# Exploring a minibinder's interface with a Haloarchaeobius protein

The target is a DUF6517 family protein from Haloarchaeobius.

Target sequence: MKLTRRTLLGSASAGIAATAGCLGILSGTSEFAADQAAVDEQVASDTNYVKQEPKEQTIEKTFSAAGQEKTVKVTNWVTQYYKTLDLPIASDQKAGVFALISSPKVEVVGQSFNPLKDWDERKLAKQIQSQYEGFSVGSAVDEFAVQILGSAKTVTKFEGTATLSGNEVDVYLLLTGAVGHESDFVVPMGIYPQEIDEQANVTKLMRNLVHPAAE

Starting binder, the first reference: QNEDIDLKGGKAKSFKNLAPYFNLYIMAFTIKRIEKSIKKELGEDDDDDDLDDLDDLDLGDYKFTIK

In silico complex, binder last:
Amino acid sequence: MKLTRRTLLGSASAGIAATAGCLGILSGTSEFAADQAAVDEQVASDTNYVKQEPKEQTIEKTFSAAGQEKTVKVTNWVTQYYKTLDLPIASDQKAGVFALISSPKVEVVGQSFNPLKDWDERKLAKQIQSQYEGFSVGSAVDEFAVQILGSAKTVTKFEGTATLSGNEVDVYLLLTGAVGHESDFVVPMGIYPQEIDEQANVTKLMRNLVHPAAE
Amino acid sequence: QNEDIDLKGGKAKSFKNLAPYFNLYIMAFTIKRIEKSIKKELGEDDDDDDLDDLDDLDLGDYKFTIK
């Protein structure tokens, strides 16, 4: 069975236009890349969360399907913000962390596909705890709604522990489901020591995201 | 830095690396679901839909690049 549909719409010169998705999948290589997300610069400044250099991360997998070799590439961005906090064990610690992960929406055979649809942030945190020595996630102790990029999202607050400068510190971890926006999903997360009340500040960051972000 | 991430876990222990480590799982989850969707569209058998995609993830099965 051959594809008889729109593959004949293009003249010879138009057949390989830089349209990712369906044509890429049919040709054996598909590439999907997100745009960066960031916090509004004034809000980051007002809360003393300092932006770090955004990091581009790419995953690639080649597999066989229907007797053909297919390659898929996905590129995410991770943008972190650090806040220096004074802790009883040490002063001037970068102990407040806010992070934004952006991941692309995907099309498979002309259909929009949400790879993060059944995203379970609690299960992900527990999976990571088994692999990431010095981090544990405990009970959810609160839930609250936040407007994030125009969508109402439930933020779940977890207790946990993390290692900071060789010391175990009790933390809160603020997680939410993936936030669909334009061509991407954005996943905000926050972590901070339980002894320092950063919830209002982290929540303010979540309410003031910019996506797509330049830089 | 333009380094591959160490996928054995232990080297990513610093507090600042937690979110990048979350991202590795998000990317693996994403690409696993894209692969399943492509195989389904191409007519391969893919009726194993009661498996939790997160429970089966092993970051060592995937190639990551940081730029």

All structures and binding changes here are computed predictions, unconfirmed by measurement.

## 1. L42→A

What does L42→A do to the strength of the complex?

Prediction: nothing notable.

In the binder's helix, L42 rests against target A65 and A66. The shorter alanine reaches only A65, which suggests that the A66 contact adds little. The starting binder remains the reference.

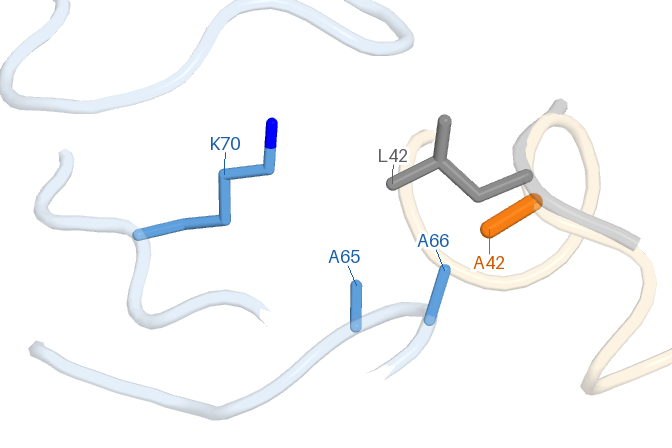
L42→A near target A65, A66 and K70, with the old side chain gray, the new one orange and target residues blue. In every panel, a dashed line is a polar contact in that particular model; the discussion ignores those that don't recur across predictions.

## 2. L18→Y

Would the L18→Y design outcompete the reference for the target?

Prediction: plausibly not; they look evenly matched.

Binder helix residue L18 touches target Y132 and F135. Tyrosine keeps Y132, trades F135 for V97, M189 and I191, and hydrogen-bonds to the M189 backbone. The cost of burying its hydroxyl may offset those gains. Leucine stays.

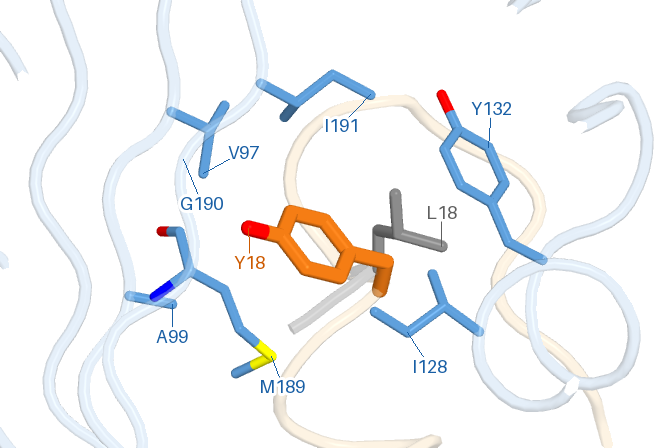
L18→Y among target V97, Y132, M189 and I191.

## 3. N23→S, Y25→K and M27→Q

Which way, if any, does binding move with N23→S, Y25→K and M27→Q?

Prediction: upward; binding improves.

All three sit in the binder's helix. Like methionine, Q27 lies against target Q57, I59 and N76, but its amide adds hydrogen bonds to the Q57 and V74 backbones. Binder S23 keeps asparagine's hydrogen bond to target N76 and loses the one to Q57. Binder K25 touches target Q131, whereas tyrosine meets L124, Q127 and I128.

The new backbone bonds are a plausible explanation, though no substitution is tested alone. This design becomes the reference.

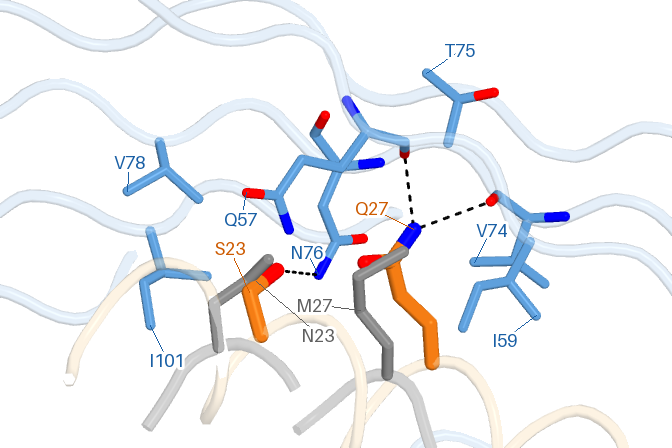
M27→Q and N23→S beside target Q57, I59, V74, N76 and I101.

## 4. E35→K

Does E35→K affect how the binder holds the target?

Prediction: it doesn't appear to.

Reversing this helix residue's charge removes a salt bridge to target K61 while preserving contact with F63. The bridge seems dispensable, perhaps because water competes for both charges. The reference keeps E35.

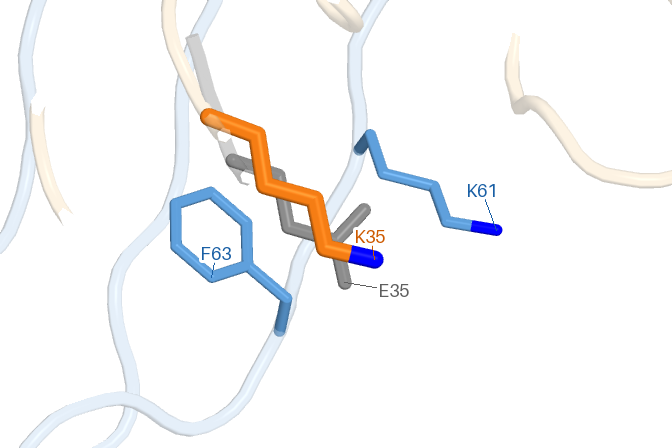
E35→K next to target K61 and F63.

## 5. E35→I, D52→E and L59→F

Do E35→I, D52→E and L59→F make the binder stickier?

Prediction: no, about equally sticky.

In the helix, I35 touches target K61 and F63 without the salt bridge. In the binder's loop, E52 swaps a backbone hydrogen bond with target K123 for a salt bridge, while binder position 59 makes no lasting contact either way. None is carried forward.

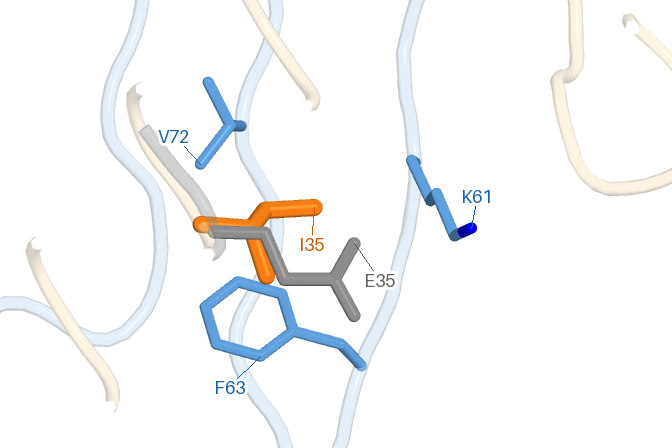
E35→I with target K61, F63 and V72.

## 6. R33→V

If the budget covers only designs that improve binding, does R33→V qualify?

Prediction: it doesn't; binding is flat.

The helix arginine only grazes target F113, and valine settles against that ring. This small hydrophobic contact apparently adds too little to matter, so R33 stays.

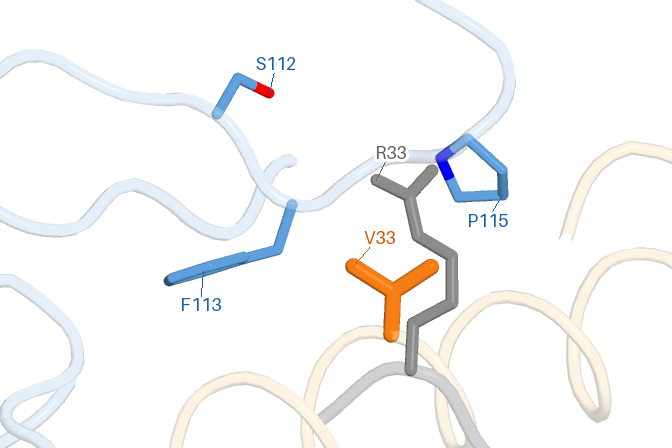
R33→V near target S112, F113 and P115.

## 7. Q1→Y, I34→F and F64→R

What do Q1→Y, I34→F and F64→R do to the strength of the complex?

Prediction: nothing notable.

Binder helix residue I34 meets target V72, V106 and F113. The larger phenylalanine keeps V72 and shifts to F32, F63, K70 and V108, so this largely hydrophobic patch seems to accept either shape. At the binder's tip, Y1 brushes target K55, where glutamine has no stable partner. In its strand, R64 retains contact with target I59. The reference is unchanged.

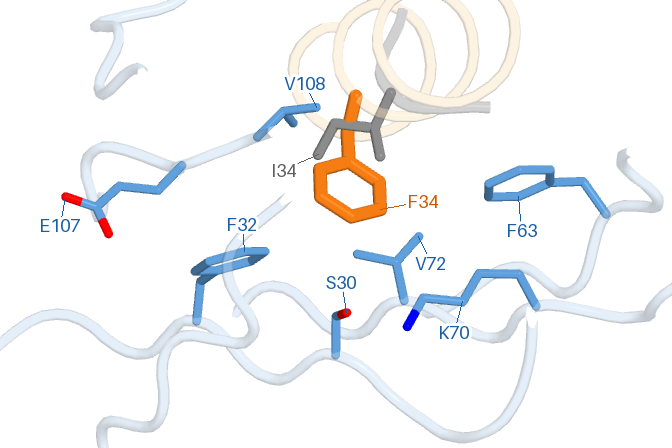
I34→F among target F32, F63, K70, V72 and V108.

## 8. Y62→W

Would the Y62→W design outcompete the reference?

Prediction: no, plausibly it would lose.

Both rings at this binder loop position lie against target I59 and K61, so local contacts don't explain the decline. Elsewhere, binder F22 loses target I128, hinting that the bulkier ring shifts the fit. Tyrosine stays.

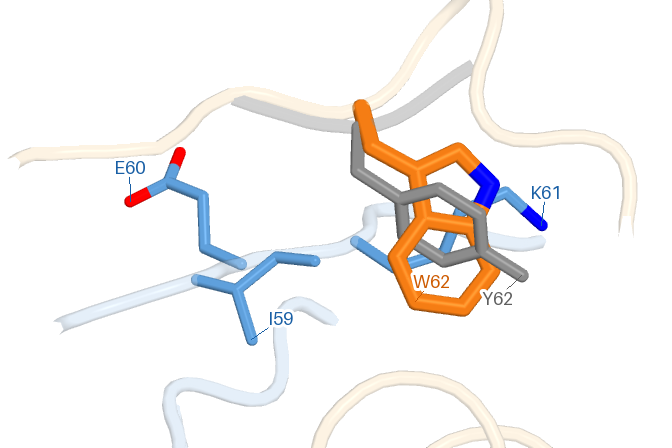
Y62→W beside target I59, E60 and K61.

## 9. A12→K

Which way, if any, does binding move with A12→K?

Prediction: downward; binding deteriorates.

Binder loop residue A12 forms backbone-to-backbone hydrogen bonds with target Q131 and E133. Lysine loses both and leans on Y132 instead. A small side chain may let the backbones approach closely, and alanine is retained.

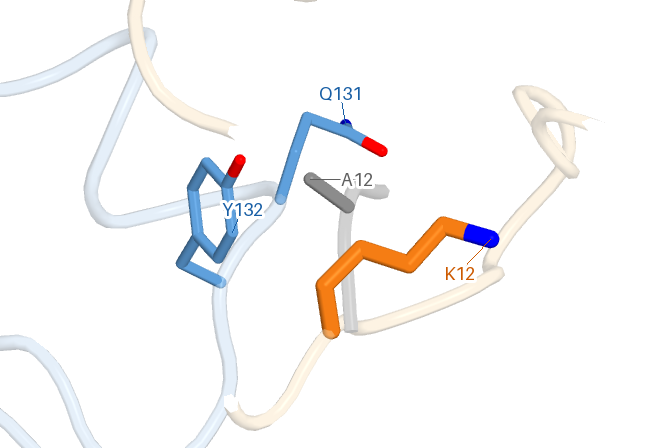
A12→K near target Q131 and Y132.

## 10. L24→W

Does L24→W affect how the binder holds the target?

Prediction: it seems to; binding weakens.

The helix leucine spans target Q57 and I59. Tryptophan, despite its size, keeps only Q57, and binder F22 also loses target W119. The rigid ring may disturb how the helix sits. Leucine stays.

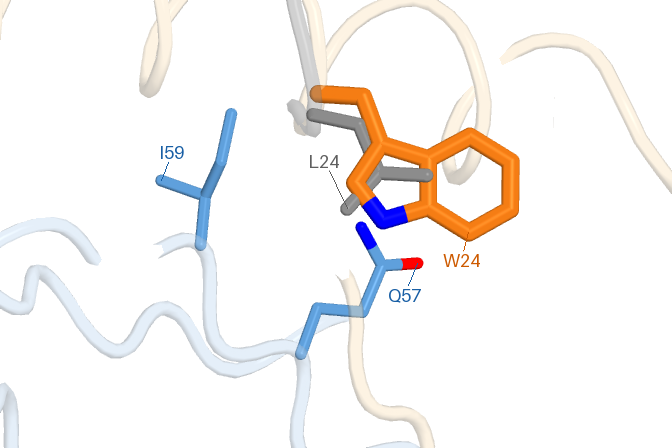
L24→W with target Q57 and I59.

## 11. K16→T, S23→L and D55→Y

Do K16→T, S23→L and D55→Y make the binder stickier?

Prediction: no, less sticky.

In the binder's helix, T16 preserves a backbone hydrogen bond to target Q80, while L23 touches target N76 and I101 but cannot reproduce serine's bond to N76. In the loop, Y55 gives up aspartate's hydrogen bonds to target S130 and Q131, merely skimming Q127 and S130. Lost polar contacts may be responsible, but the effects cannot be separated. None is kept.

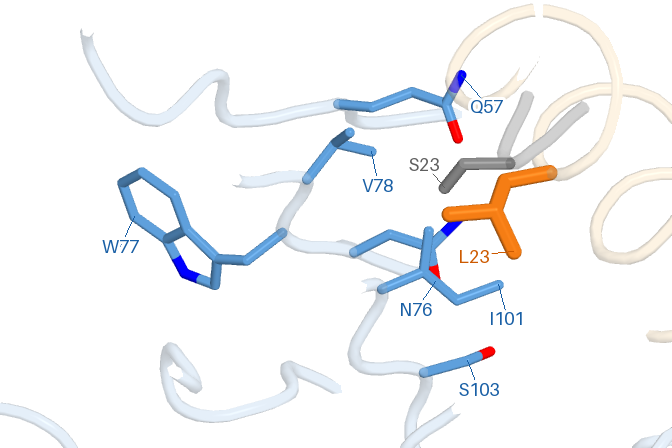
S23→L among target Q57, N76, V78 and I101.

## 12. F64→L

On a budget reserved for better binders, does F64→L qualify?

Prediction: it doesn't; binding is flat.

Leucine covers target I59 just as phenylalanine does, suggesting that this binder strand position needs no aromatic ring. The reference keeps F64.

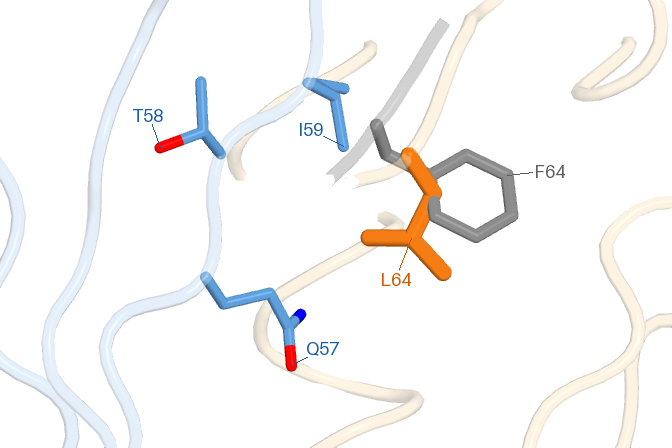
F64→L alongside target Q57, T58 and I59.

## 13. L54→N

What does L54→N do to the strength of the complex?

Prediction: it weakens it.

Binder loop residue L54 nestles against target W119, Q127 and Q131, with a backbone hydrogen bond to Q127. Asparagine offers only a hydrogen bond to Q127. Leucine's nonpolar surface probably anchors the loop, and it stays.

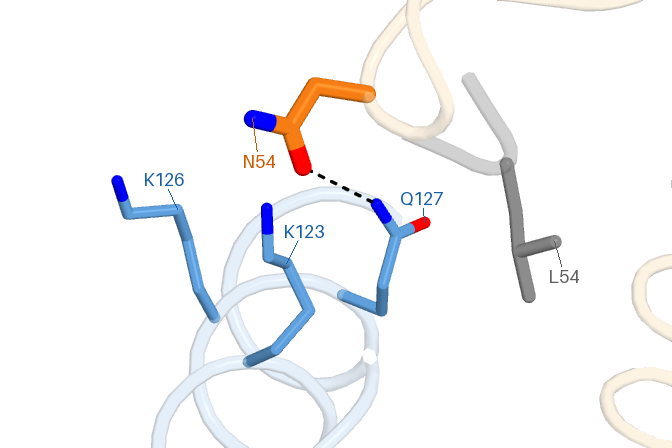
L54→N near target K123, K126 and Q127, with the old binder overlaid on the new pose.

## 14. Q27→R, E44→K and F64→V

Would a design with Q27→R, E44→K and F64→V outcompete the reference?

Prediction: plausibly not; they look evenly matched.

In the helix, R27 keeps the hydrogen bond to target Q57's backbone and adds one to its side chain, but loses the bond to V74. In the loop, K44 abandons glutamate's contacts with target A65 and A66. In the strand, V64 still touches target I59. These effects may cancel or each be small. The reference stands.

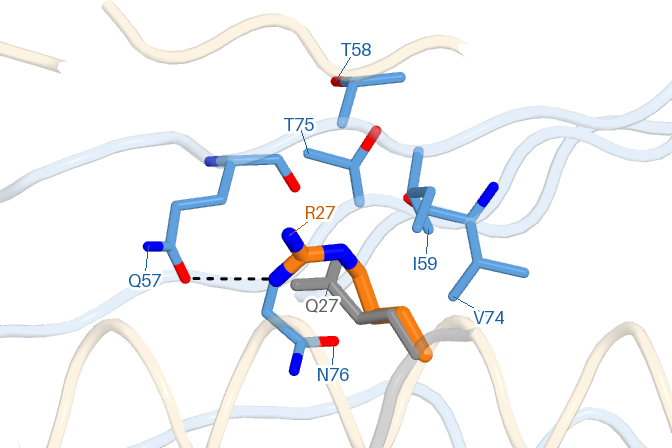
Q27→R beside target Q57, I59, V74, T75 and N76.

## 15. K13→E, A28→S and E35→N

Which way, if any, does binding move with K13→E, A28→S and E35→N?

Prediction: sharply downward; binding deteriorates greatly.

Binder loop position 13 exchanges glancing contacts with target Y132 and E133 for equally faint ones with T163 and S165. In the helix, S28 hardly reaches target I59, like alanine, and N35 keeps target F63 but loses the K61 salt bridge.

Design 4 sheds that bridge harmlessly, so these contacts don't explain such a large drop. Repulsion between binder E13 and target E133 is one possibility, as neighboring binder A12 loses its backbone bond to target Q131. None is kept.

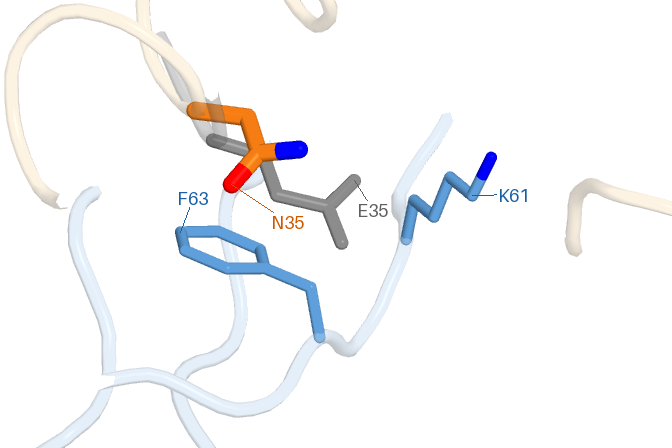
E35→N next to target K61 and F63.

## 16. G10→E, F22→D and S37→D

Do G10→E, F22→D and S37→D affect how the binder holds the target?

Prediction: they seem to; binding weakens drastically.

No reliable bound arrangement emerges, so the new contacts are unknown. In the reference, helix residue F22 sits among target I101, W119, L124, Q127 and I128. Further along the helix, S37 meets target F113, while loop residue G10 grazes target Q131. Burying a charge in F22's hydrophobic pocket is the likeliest problem, though it is not isolated. The reference is retained.

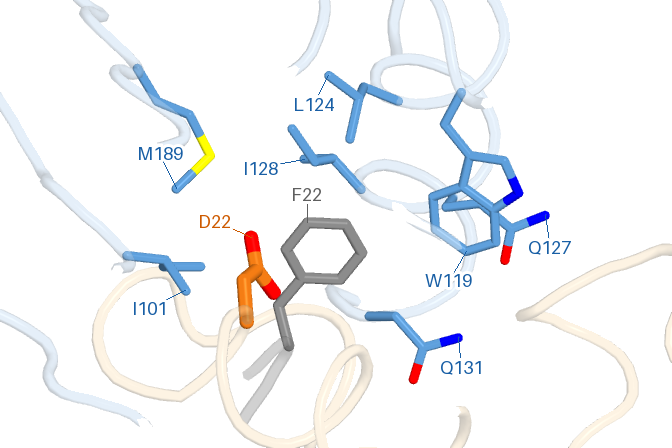
F22→D among target I101, W119, L124 and I128, with the variant overlaid on the earlier design's pose.

## 17. D55→N

Does D55→N make the binder stickier?

Prediction: yes, stickier.

Both residues at this binder loop position hydrogen-bond to target S130 and Q131, so the partners alone don't explain the gain. A neutral amide may make those bonds at a lower cost in shedding water. Elsewhere, binder K11 gains a hydrogen bond to target S130's backbone, while binder A12 loses one to target E133. This design becomes the reference.

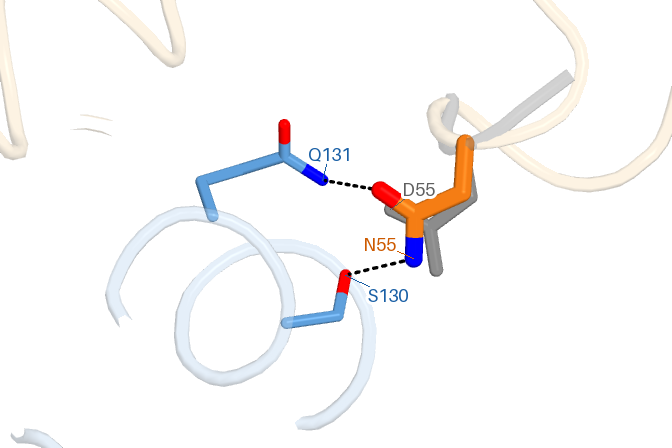
D55→N with target S130 and Q131.

## The best design

Design 17 carries N23→S, Y25→K, M27→Q and D55→N. It is predicted to bind far better than the starting binder, with a confidently modelled interface.

Final sequence: QNEDIDLKGGKAKSFKNLAPYFSLKIQAFTIKRIEKSIKKELGEDDDDDDLDDLNDLDLGDYKFTIK

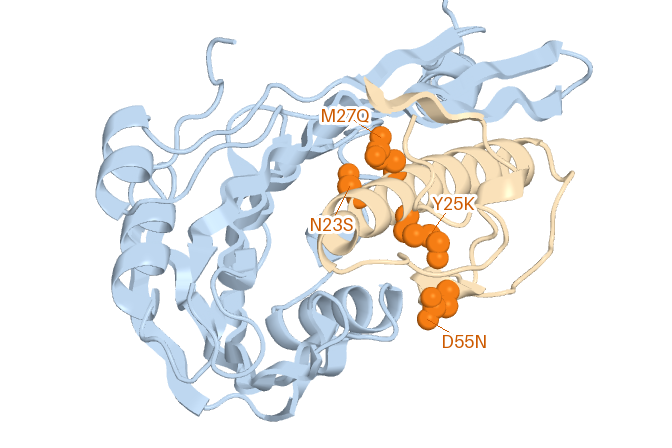
The final complex, with the target pale blue, the binder pale orange and side chains that differ from the start as orange spheres.

## What this target wants

The predictions favor a helix with hydrophobic side chains at binder F15, F22, I26, I31, I34 and I38, though most of these are supported only by modelled contacts. Single substitutions support keeping binder L24 against target I59, L54 against target W119, Y62 beside target K61 and a small residue at position 12. The binder's end strand pairs with the target's backbone, which may explain why position 64 accepts varied side chains.

At polar sites, the predictions favor neutral hydrogen-bonding groups: binder N55 beside target S130 and Q131, and binder S23 and Q27, introduced together with K25, near target N76. Binder positions 18, 33, 35 and 42 each tolerate a substitution without benefit.

They disfavor tryptophan at binder position 24 or 62, lysine at 12 and asparagine at 54. Acidic residues at 13 and 22 also look risky, although both appear only alongside other substitutions.